A histidine in a surface loop marks this site on a gamma-glutamylcyclotransferase AIG2-like domain-containing protein from Pseudomonadota. Beside it runs a helix that offers charged side chains at one end and hydrophobic ones at the other.

Target sequence: MKQAQYLFVYGTLRRNRQNQSQHPFLDACDYLSDGFMRGELYEIDAYPGAVASGTELVIGELYLMQDPERTLSALDIYEECAAHFPQPHEYIRRELPVSLPDGQTVSAWTYLYNRPLDGLARIHSGDYLNYLQDKP

Starting minibinder, 70 residues long: SEEEEAYERFIEILALLLVIGKKRGLTDDEFREIAGEVFEAEGLDHVIEEHSAIFDALVEAHIDPEKRHK

This is the structural model for those sequences.
Amino acid sequence: MKQAQYLFVYGTLRRNRQNQSQHPFLDACDYLSDGFMRGELYEIDAYPGAVASGTELVIGELYLMQDPERTLSALDIYEECAAHFPQPHEYIRRELPVSLPDGQTVSAWTYLYNRPLDGLARIHSGDYLNYLQDKP
Amino acid sequence: SEEEEAYERFIEILALLLVIGKKRGLTDDEFREIAGEVFEAEGLDHVIEEHSAIFDALVEAHIDPEKRHK
Repeated sequence: MKQAQYLFVYGTLRRNRQNQSQHPFLDACDYLSDGFMRGELYEIDAYPGAVASGTELVIGELYLMQDPERTLSALDIYEECAAHFPQPHEYIRRELPVSLPDGQTVSAWTYLYNRPLDGLARIHSGDYLNYLQDKP
Repeated sequence: SEEEEAYERFIEILALLLVIGKKRGLTDDEFREIAGEVFEAEGLDHVIEEHSAIFDALVEAHIDPEKRHK
């Protein structure tokens, strides 16, 4: 029996709020629920980055990957962290615990920011879509 | 499988083309023309059609700076 693999997205790969459509890179993924990881969320430019440190929460969406090799290979290129791209990579892919609303925890892949945080604005709510909606 | 190997070759070649195309500032049309020629020469033009959503999204993210997101 093949073990399920999960993906957690917290930024621009989240579903469209207007129509619930999934990003094309997630075409082989099933949305399961919202969830959160322990960490801190930052605004990098027109996109966010999370680190897995601290005591705050990063809000996102949990997906079941029906074809993890297809999804992760495309995302590694999209995030420019595949081996072909010059180092240091801005993001790194890590597996970490994600909490669901019912209290369950699953291990999921996510893309973490891998550059210095100096001068970056902290998004204390941990919710990038709400942050975008509230920006002046 | 043969299909999995073709996809892996497609992804590897596409990654290299994207790195070069972004570095050289190719336009969308220039990139797609070059990519089409490369994949045809490699016998992988059918893989582009099968995975067109992924192909298009990666080109938009790396080659068209106004649509690039993370």

The structures here are computed, and every effect on binding is a prediction rather than a measurement.

The binder's helix 1 reaches from target Glu69 and Arg70, across Ile77, to that histidine, His84. Its helix 4 lies against target Phe25, Ile77 and Tyr78. All substitutions are in the binder, and each mutant is compared with the parent, the best design so far.

## Mutant 1

What happens on changing valine 19 to lysine and histidine 69 to tyrosine?

Prediction: The mutant is predicted to bind far more weakly. In the parent, Val19 rests on target His84 and Phe85, and the His69 backbone hydrogen-bonds to target Tyr78. The mutant has no reliable modelled placement. A charge against those rings may be costly, but the substitutions cannot be separated.

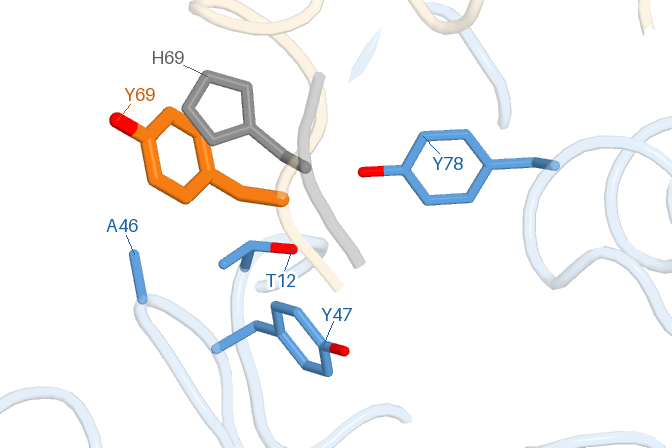
Histidine 69 to tyrosine near target Tyr47 and Tyr78, with the old side chain gray, the new one orange and target residues blue. Each close-up shows one of several predicted models, with close polar atoms joined by dashes; some don't hold up in repeat predictions, and the text doesn't count them.

## Mutant 2

What about glutamate 12 to phenylalanine with alanine 61 to glutamine?

Prediction: The pair is expected to reduce affinity. Phenylalanine cannot make Glu12's hydrogen bond to target His84, and glutamine adds polar bulk where Ala61 meets target Tyr78. The modelled complex is too uncertain to show which matters.

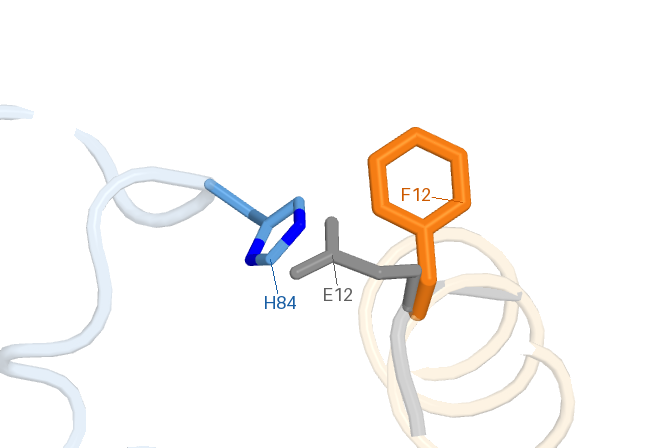
Glutamate 12 to phenylalanine, beside target His84.

## Mutant 3

How does glutamate 4 to aspartate fare?

Prediction: Predicted binding is stronger, and this mutant becomes the parent. Glu4 has no steady partner, whereas Asp4 forms a salt bridge with target Arg70, perhaps because a shorter side chain positions the same charge better. Binder Ile54 also shifts from target Arg70 to Phe25, and binder Tyr7 loses its hydrogen bond to the Arg70 backbone.

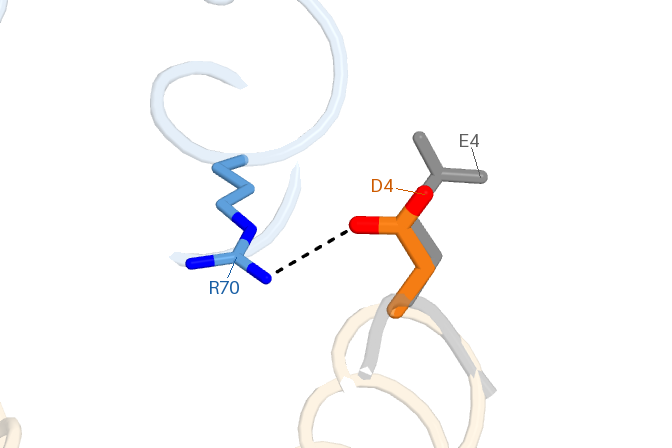
Glutamate 4 to aspartate, beside target Arg70.

## Mutant 4

What does valine 19 to leucine do?

Prediction: It is predicted to be harmful. Valine touches both target His84 and Phe85, while leucine keeps only Phe85. Both side chains are hydrophobic, so the difference probably lies in shape.

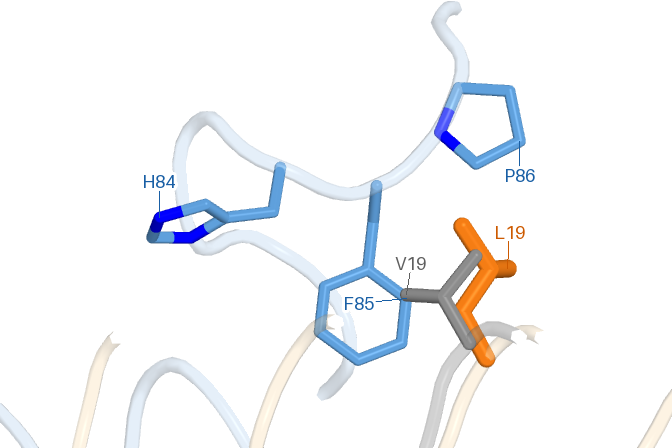
Valine 19 to leucine, near target His84, Phe85 and Pro86.

## Mutant 5

What follows from histidine 51 to alanine?

Prediction: Predicted binding is much weaker. His51, in a binder loop, only grazes target Arg70 in the parent, and the mutant cannot be placed reliably. So faint a contact does not explain the loss.

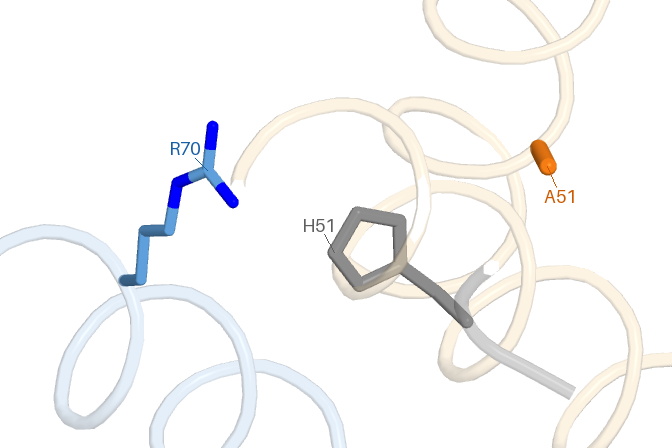
Histidine 51 to alanine near target Arg70, with the mutant overlaid on the parent's pose.

## Mutant 6

How does valine 19 to glutamine compare?

Prediction: It is expected to reduce affinity sharply. No dependable complex emerges, but glutamine, longer and polar, may be unable to copy valine's compact fit against target His84 and Phe85.

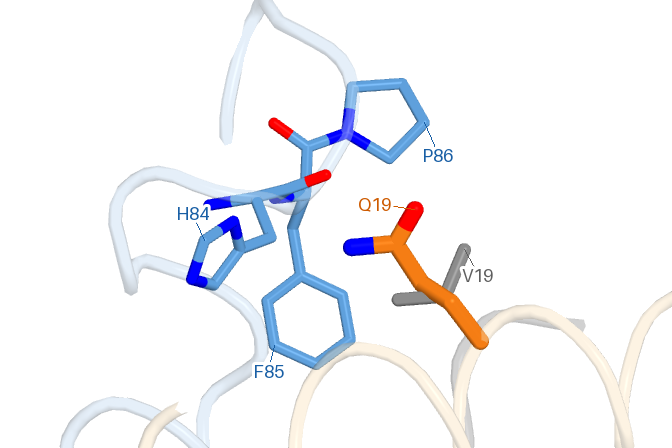
Valine 19 to glutamine, near target His84, Phe85 and Pro86.

## Mutant 7

What is the effect of alanine 15 to phenylalanine?

Prediction: The mutant is predicted to bind much more weakly. Ala15 tucks its methyl group against target Ile77 and His84. A ring probably has no room there, though the mutant's own contacts are uncertain.

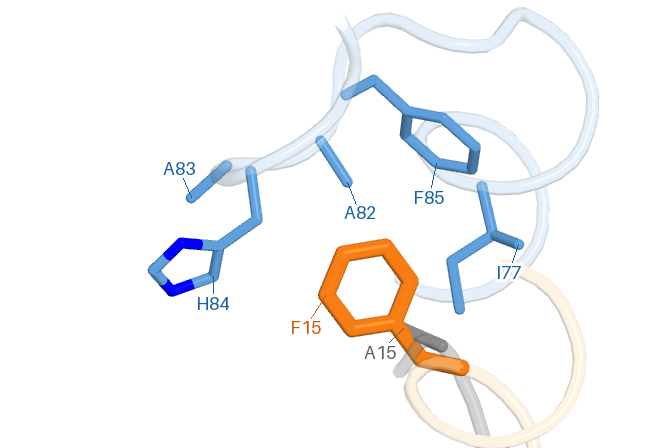
Alanine 15 to phenylalanine, among target Ile77, His84 and Phe85.

## Mutant 8

What if tyrosine 7 to threonine accompanies glutamate 12 to histidine?

Prediction: Together they are predicted to be very harmful. The parent's Tyr7 lies against target Arg70, and its Glu12 hydrogen-bonds to target His84. With both replaced and no trustworthy complex, neither can be singled out.

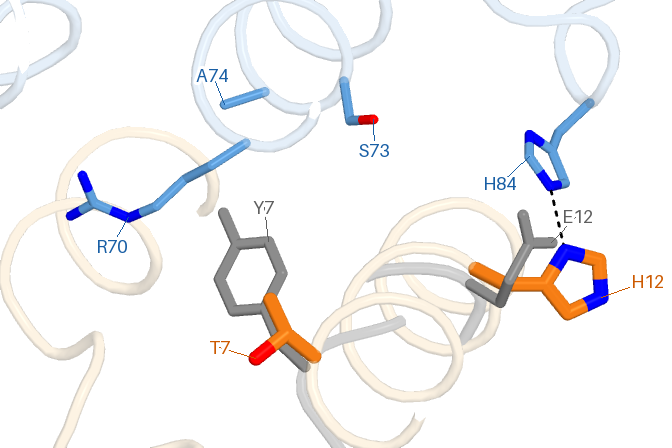
Tyrosine 7 to threonine and glutamate 12 to histidine, with target Arg70, Ser73, Ala74 and His84.

## Mutant 9

And tyrosine 7 to glutamine alone?

Prediction: Predicted binding is far weaker. Again the binder's placement is unclear. Both replacements of Tyr7 remove its ring, which suggests that a broad aromatic face suits target Arg70.

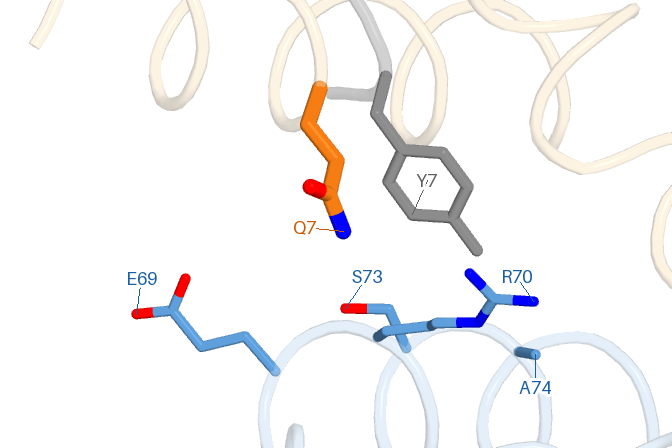
Tyrosine 7 to glutamine, near target Glu69, Arg70, Ser73 and Ala74.

## Mutant 10

What does a charge reversal, glutamate 12 to lysine, bring?

Prediction: It is predicted to be harmless, with no gain, so the parent stays. Lys12 gives up the hydrogen bond to target His84 and only brushes that ring, which binder Ala15 also stops touching. The bond appears dispensable here.

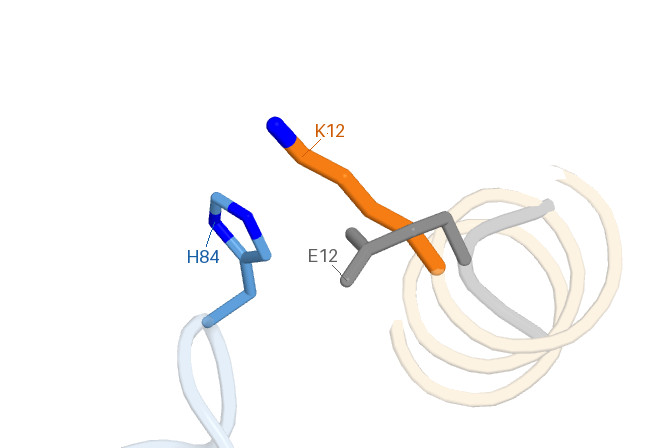
Glutamate 12 to lysine, beside target His84.

## Mutant 11

What comes of glutamate 8 to arginine?

Prediction: It is expected to enhance affinity, and is carried forward. Glu8 sits near the similarly negative target Glu69, whereas Arg8 forms a salt bridge with it, plausibly turning repulsion into attraction. Binder Ile11 also reaches target Ala74, and the binder's tail gains backbone hydrogen bonds to target Thr12 and Tyr78.

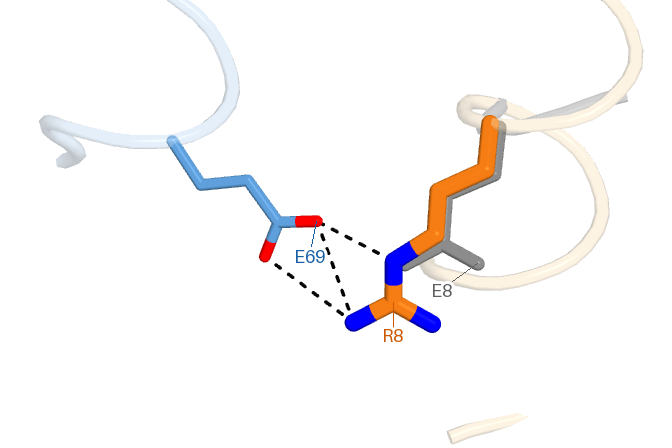
Glutamate 8 to arginine, beside target Glu69.

## Mutant 12

How do isoleucine 11 to asparagine and alanine 61 to phenylalanine fare together?

Prediction: The mutant is predicted to bind more weakly. Ile11 touches target Ala74 and Ile77, while Asn11 keeps only Ile77. Phe61 meets target Tyr78 as alanine does. Target His84 loses its hydrogen bond with binder Glu12 and its contact with binder Ala15. A polar amide on a hydrophobic patch is a plausible cause, though not an isolated one.

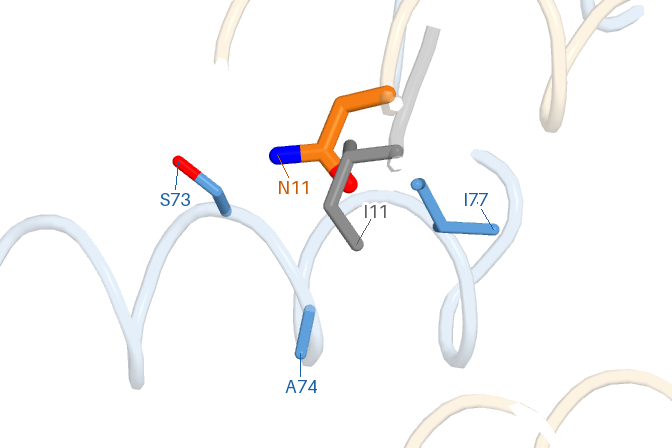
Isoleucine 11 to asparagine, near target Ser73, Ala74 and Ile77.

## Mutant 13

What about isoleucine 11 to tryptophan with alanine 53 to phenylalanine?

Prediction: The pair is expected to reduce affinity greatly. Trp11 touches target Ser73 and Ala74 but abandons Ile77, while Phe53 leans on target Pro24, which alanine scarcely reaches. Binder Tyr7 leaves target Arg70, and binder Glu12 and Ala15 lose contacts with target His84. The added bulk may displace helix 1.

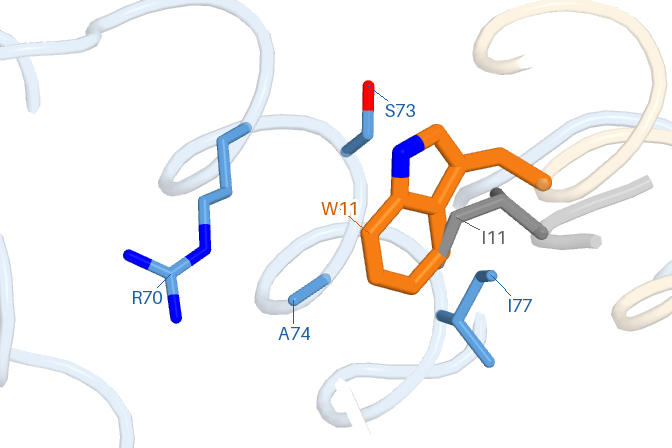
Isoleucine 11 to tryptophan, near target Arg70, Ser73, Ala74 and Ile77.

## Mutant 14

What does alanine 61 to histidine do?

Prediction: Predicted binding is about the same, and alanine stays. His61 keeps the contact with target Tyr78 and adds a hydrogen bond to its backbone. That bond may merely repay the cost of taking polar groups out of water.

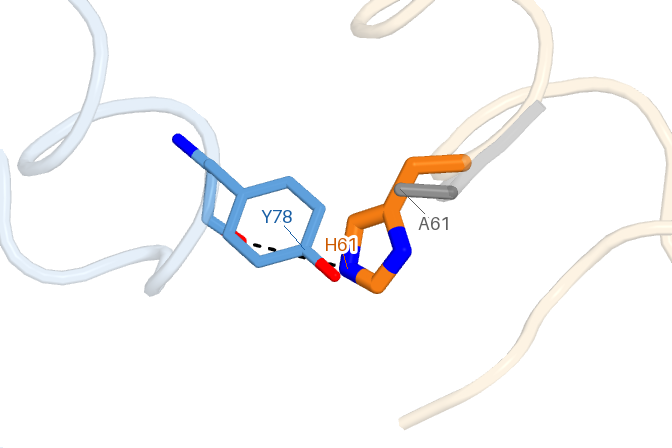
Alanine 61 to histidine, beside target Tyr78.

## Mutant 15

How does aspartate 4 to tyrosine compare?

Prediction: It is predicted to be very harmful. Tyr4 trades the salt bridge with target Arg70 for packing and a hydrogen bond with target Glu69. Other binder residues gain contacts, but Ile11 leaves target Ala74, and Ile54 moves from target Pro24 and Phe25 to Arg70. Lost hydrophobic packing probably compounds the lost charge pair.

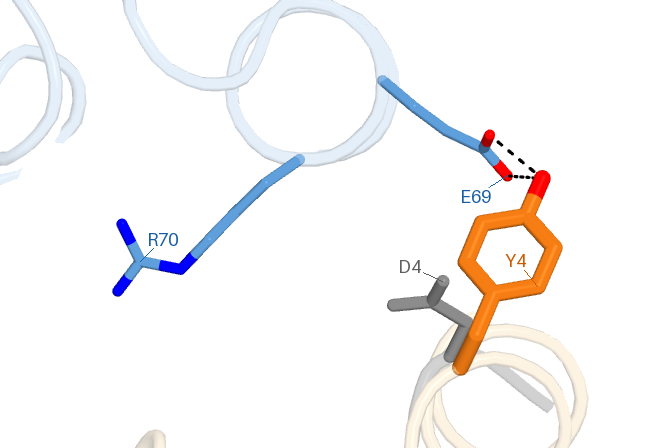
Aspartate 4 to tyrosine, near target Glu69 and Arg70.

## Mutant 16

What if isoleucine 11 to leucine accompanies glutamate 12 to aspartate?

Prediction: The mutant is predicted to bind more tightly and becomes the parent. Leu11 adds target Ser73 to isoleucine's contacts with Ala74 and Ile77. Asp12 keeps the hydrogen bond to target His84, without glutamate's packing. Binder Ala53 settles onto target Pro24, while the tail loses a hydrogen bond to target Tyr78 and a salt bridge with target Glu90. Leucine may fit the target helix better, but the credit belongs to the pair.

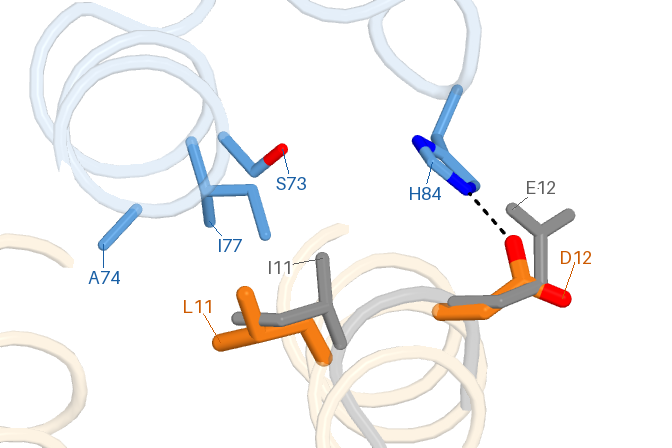
Isoleucine 11 to leucine and glutamate 12 to aspartate, with target Ser73, Ala74, Ile77 and His84.

## Mutant 17

What does alanine 53 to phenylalanine do by itself?

Prediction: Predicted binding is weaker. Either side chain touches target Pro24, but with phenylalanine, binder Ile54 loses that proline and binder Asp4 loses its salt bridge with target Arg70. The ring seems to disturb existing contacts without adding a partner.

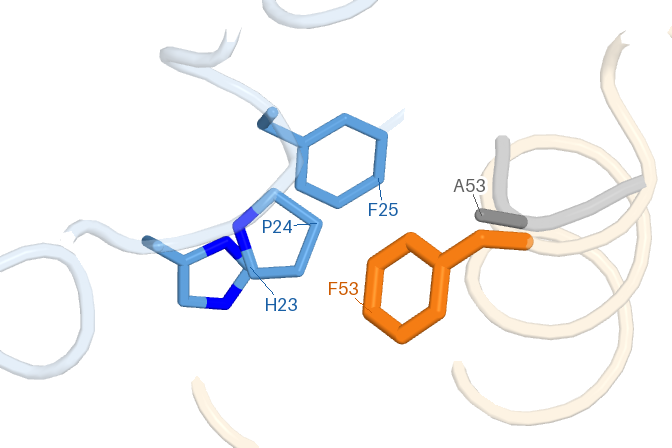
Alanine 53 to phenylalanine, near target His23, Pro24 and Phe25.

## Mutant 18

What follows from lysine 22 to arginine?

Prediction: Affinity is expected to be essentially unchanged, and lysine is kept. Both form a salt bridge with target Glu80, so either positive group appears to serve.

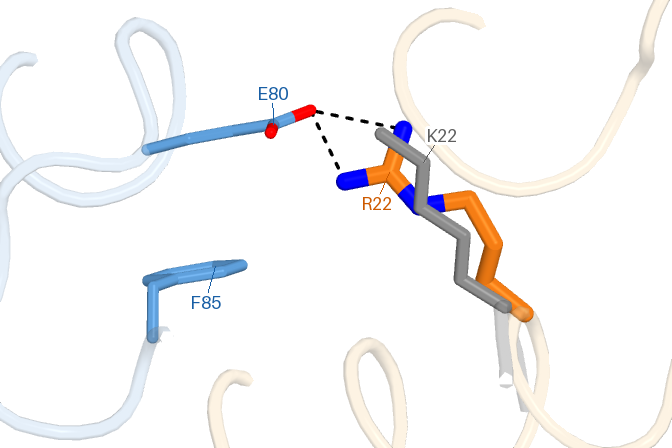
Lysine 22 to arginine, near target Glu80 and Phe85.

## Mutant 19

How does alanine 15 to asparagine fare?

Prediction: The mutant is predicted to bind far more weakly. Asn15 still touches target Ile77 and His84, but binder Asp12 loses its hydrogen bond to His84, and binder Ala53 leaves target Pro24. As with phenylalanine here, the side chain is probably too large.

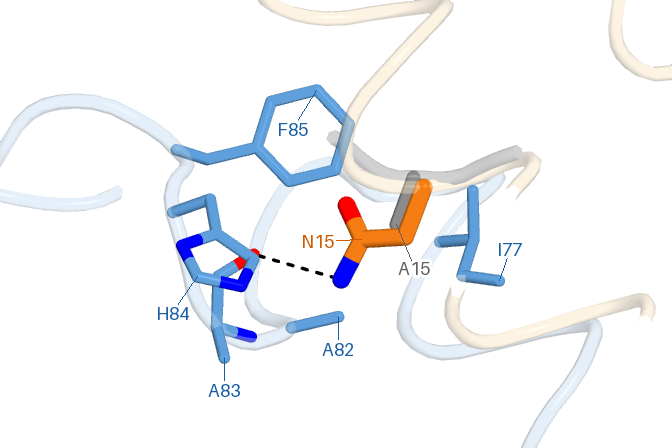
Alanine 15 to asparagine, among target Ile77, His84 and Phe85.

## What this target wants

The best design is mutant 16, predicted to bind far more tightly than the start, with a confidently modelled interface. It carries glutamate 4 to aspartate, glutamate 8 to arginine, isoleucine 11 to leucine and glutamate 12 to aspartate.

Final sequence: SEEDEAYRRFLDILALLLVIGKKRGLTDDEFREIAGEVFEAEGLDHVIEEHSAIFDALVEAHIDPEKRHK

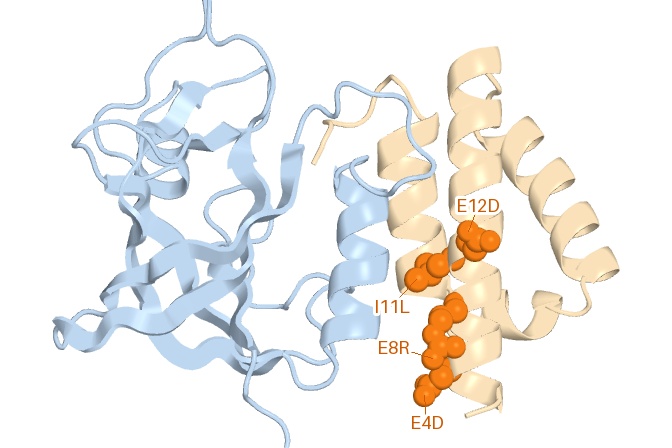
The final complex, with the target pale blue, the binder pale orange and side chains that differ from the start as orange spheres.

The predictions favor a closely fitted hydrophobic center on binder helix 1: Leu11 against target Ala74 and Ile77, a small Ala15 against target Ile77 and His84, and a compact Val19 against target His84 and Phe85. Around it they favor complementary charges, with Asp4 facing target Arg70, Arg8 facing target Glu69, and lysine or arginine at position 22 facing target Glu80. They also favor keeping the binder's aromatic Tyr7 and, for unclear reasons, His51.

On helix 4, Ala53 is preferred to phenylalanine against target Pro24. Binder Ile54, Ala57 and Leu58 cover target Phe25, and binder His62 hydrogen-bonds to target Ile77 and Glu80, though no mutant tests these residues. Binder positions 12 and 61 allow some variation, accepting lysine and histidine respectively. The predictions argue against extra bulk at positions 15 and 53, longer or polar side chains at 19 and, less certainly, polar or very large ones at 11.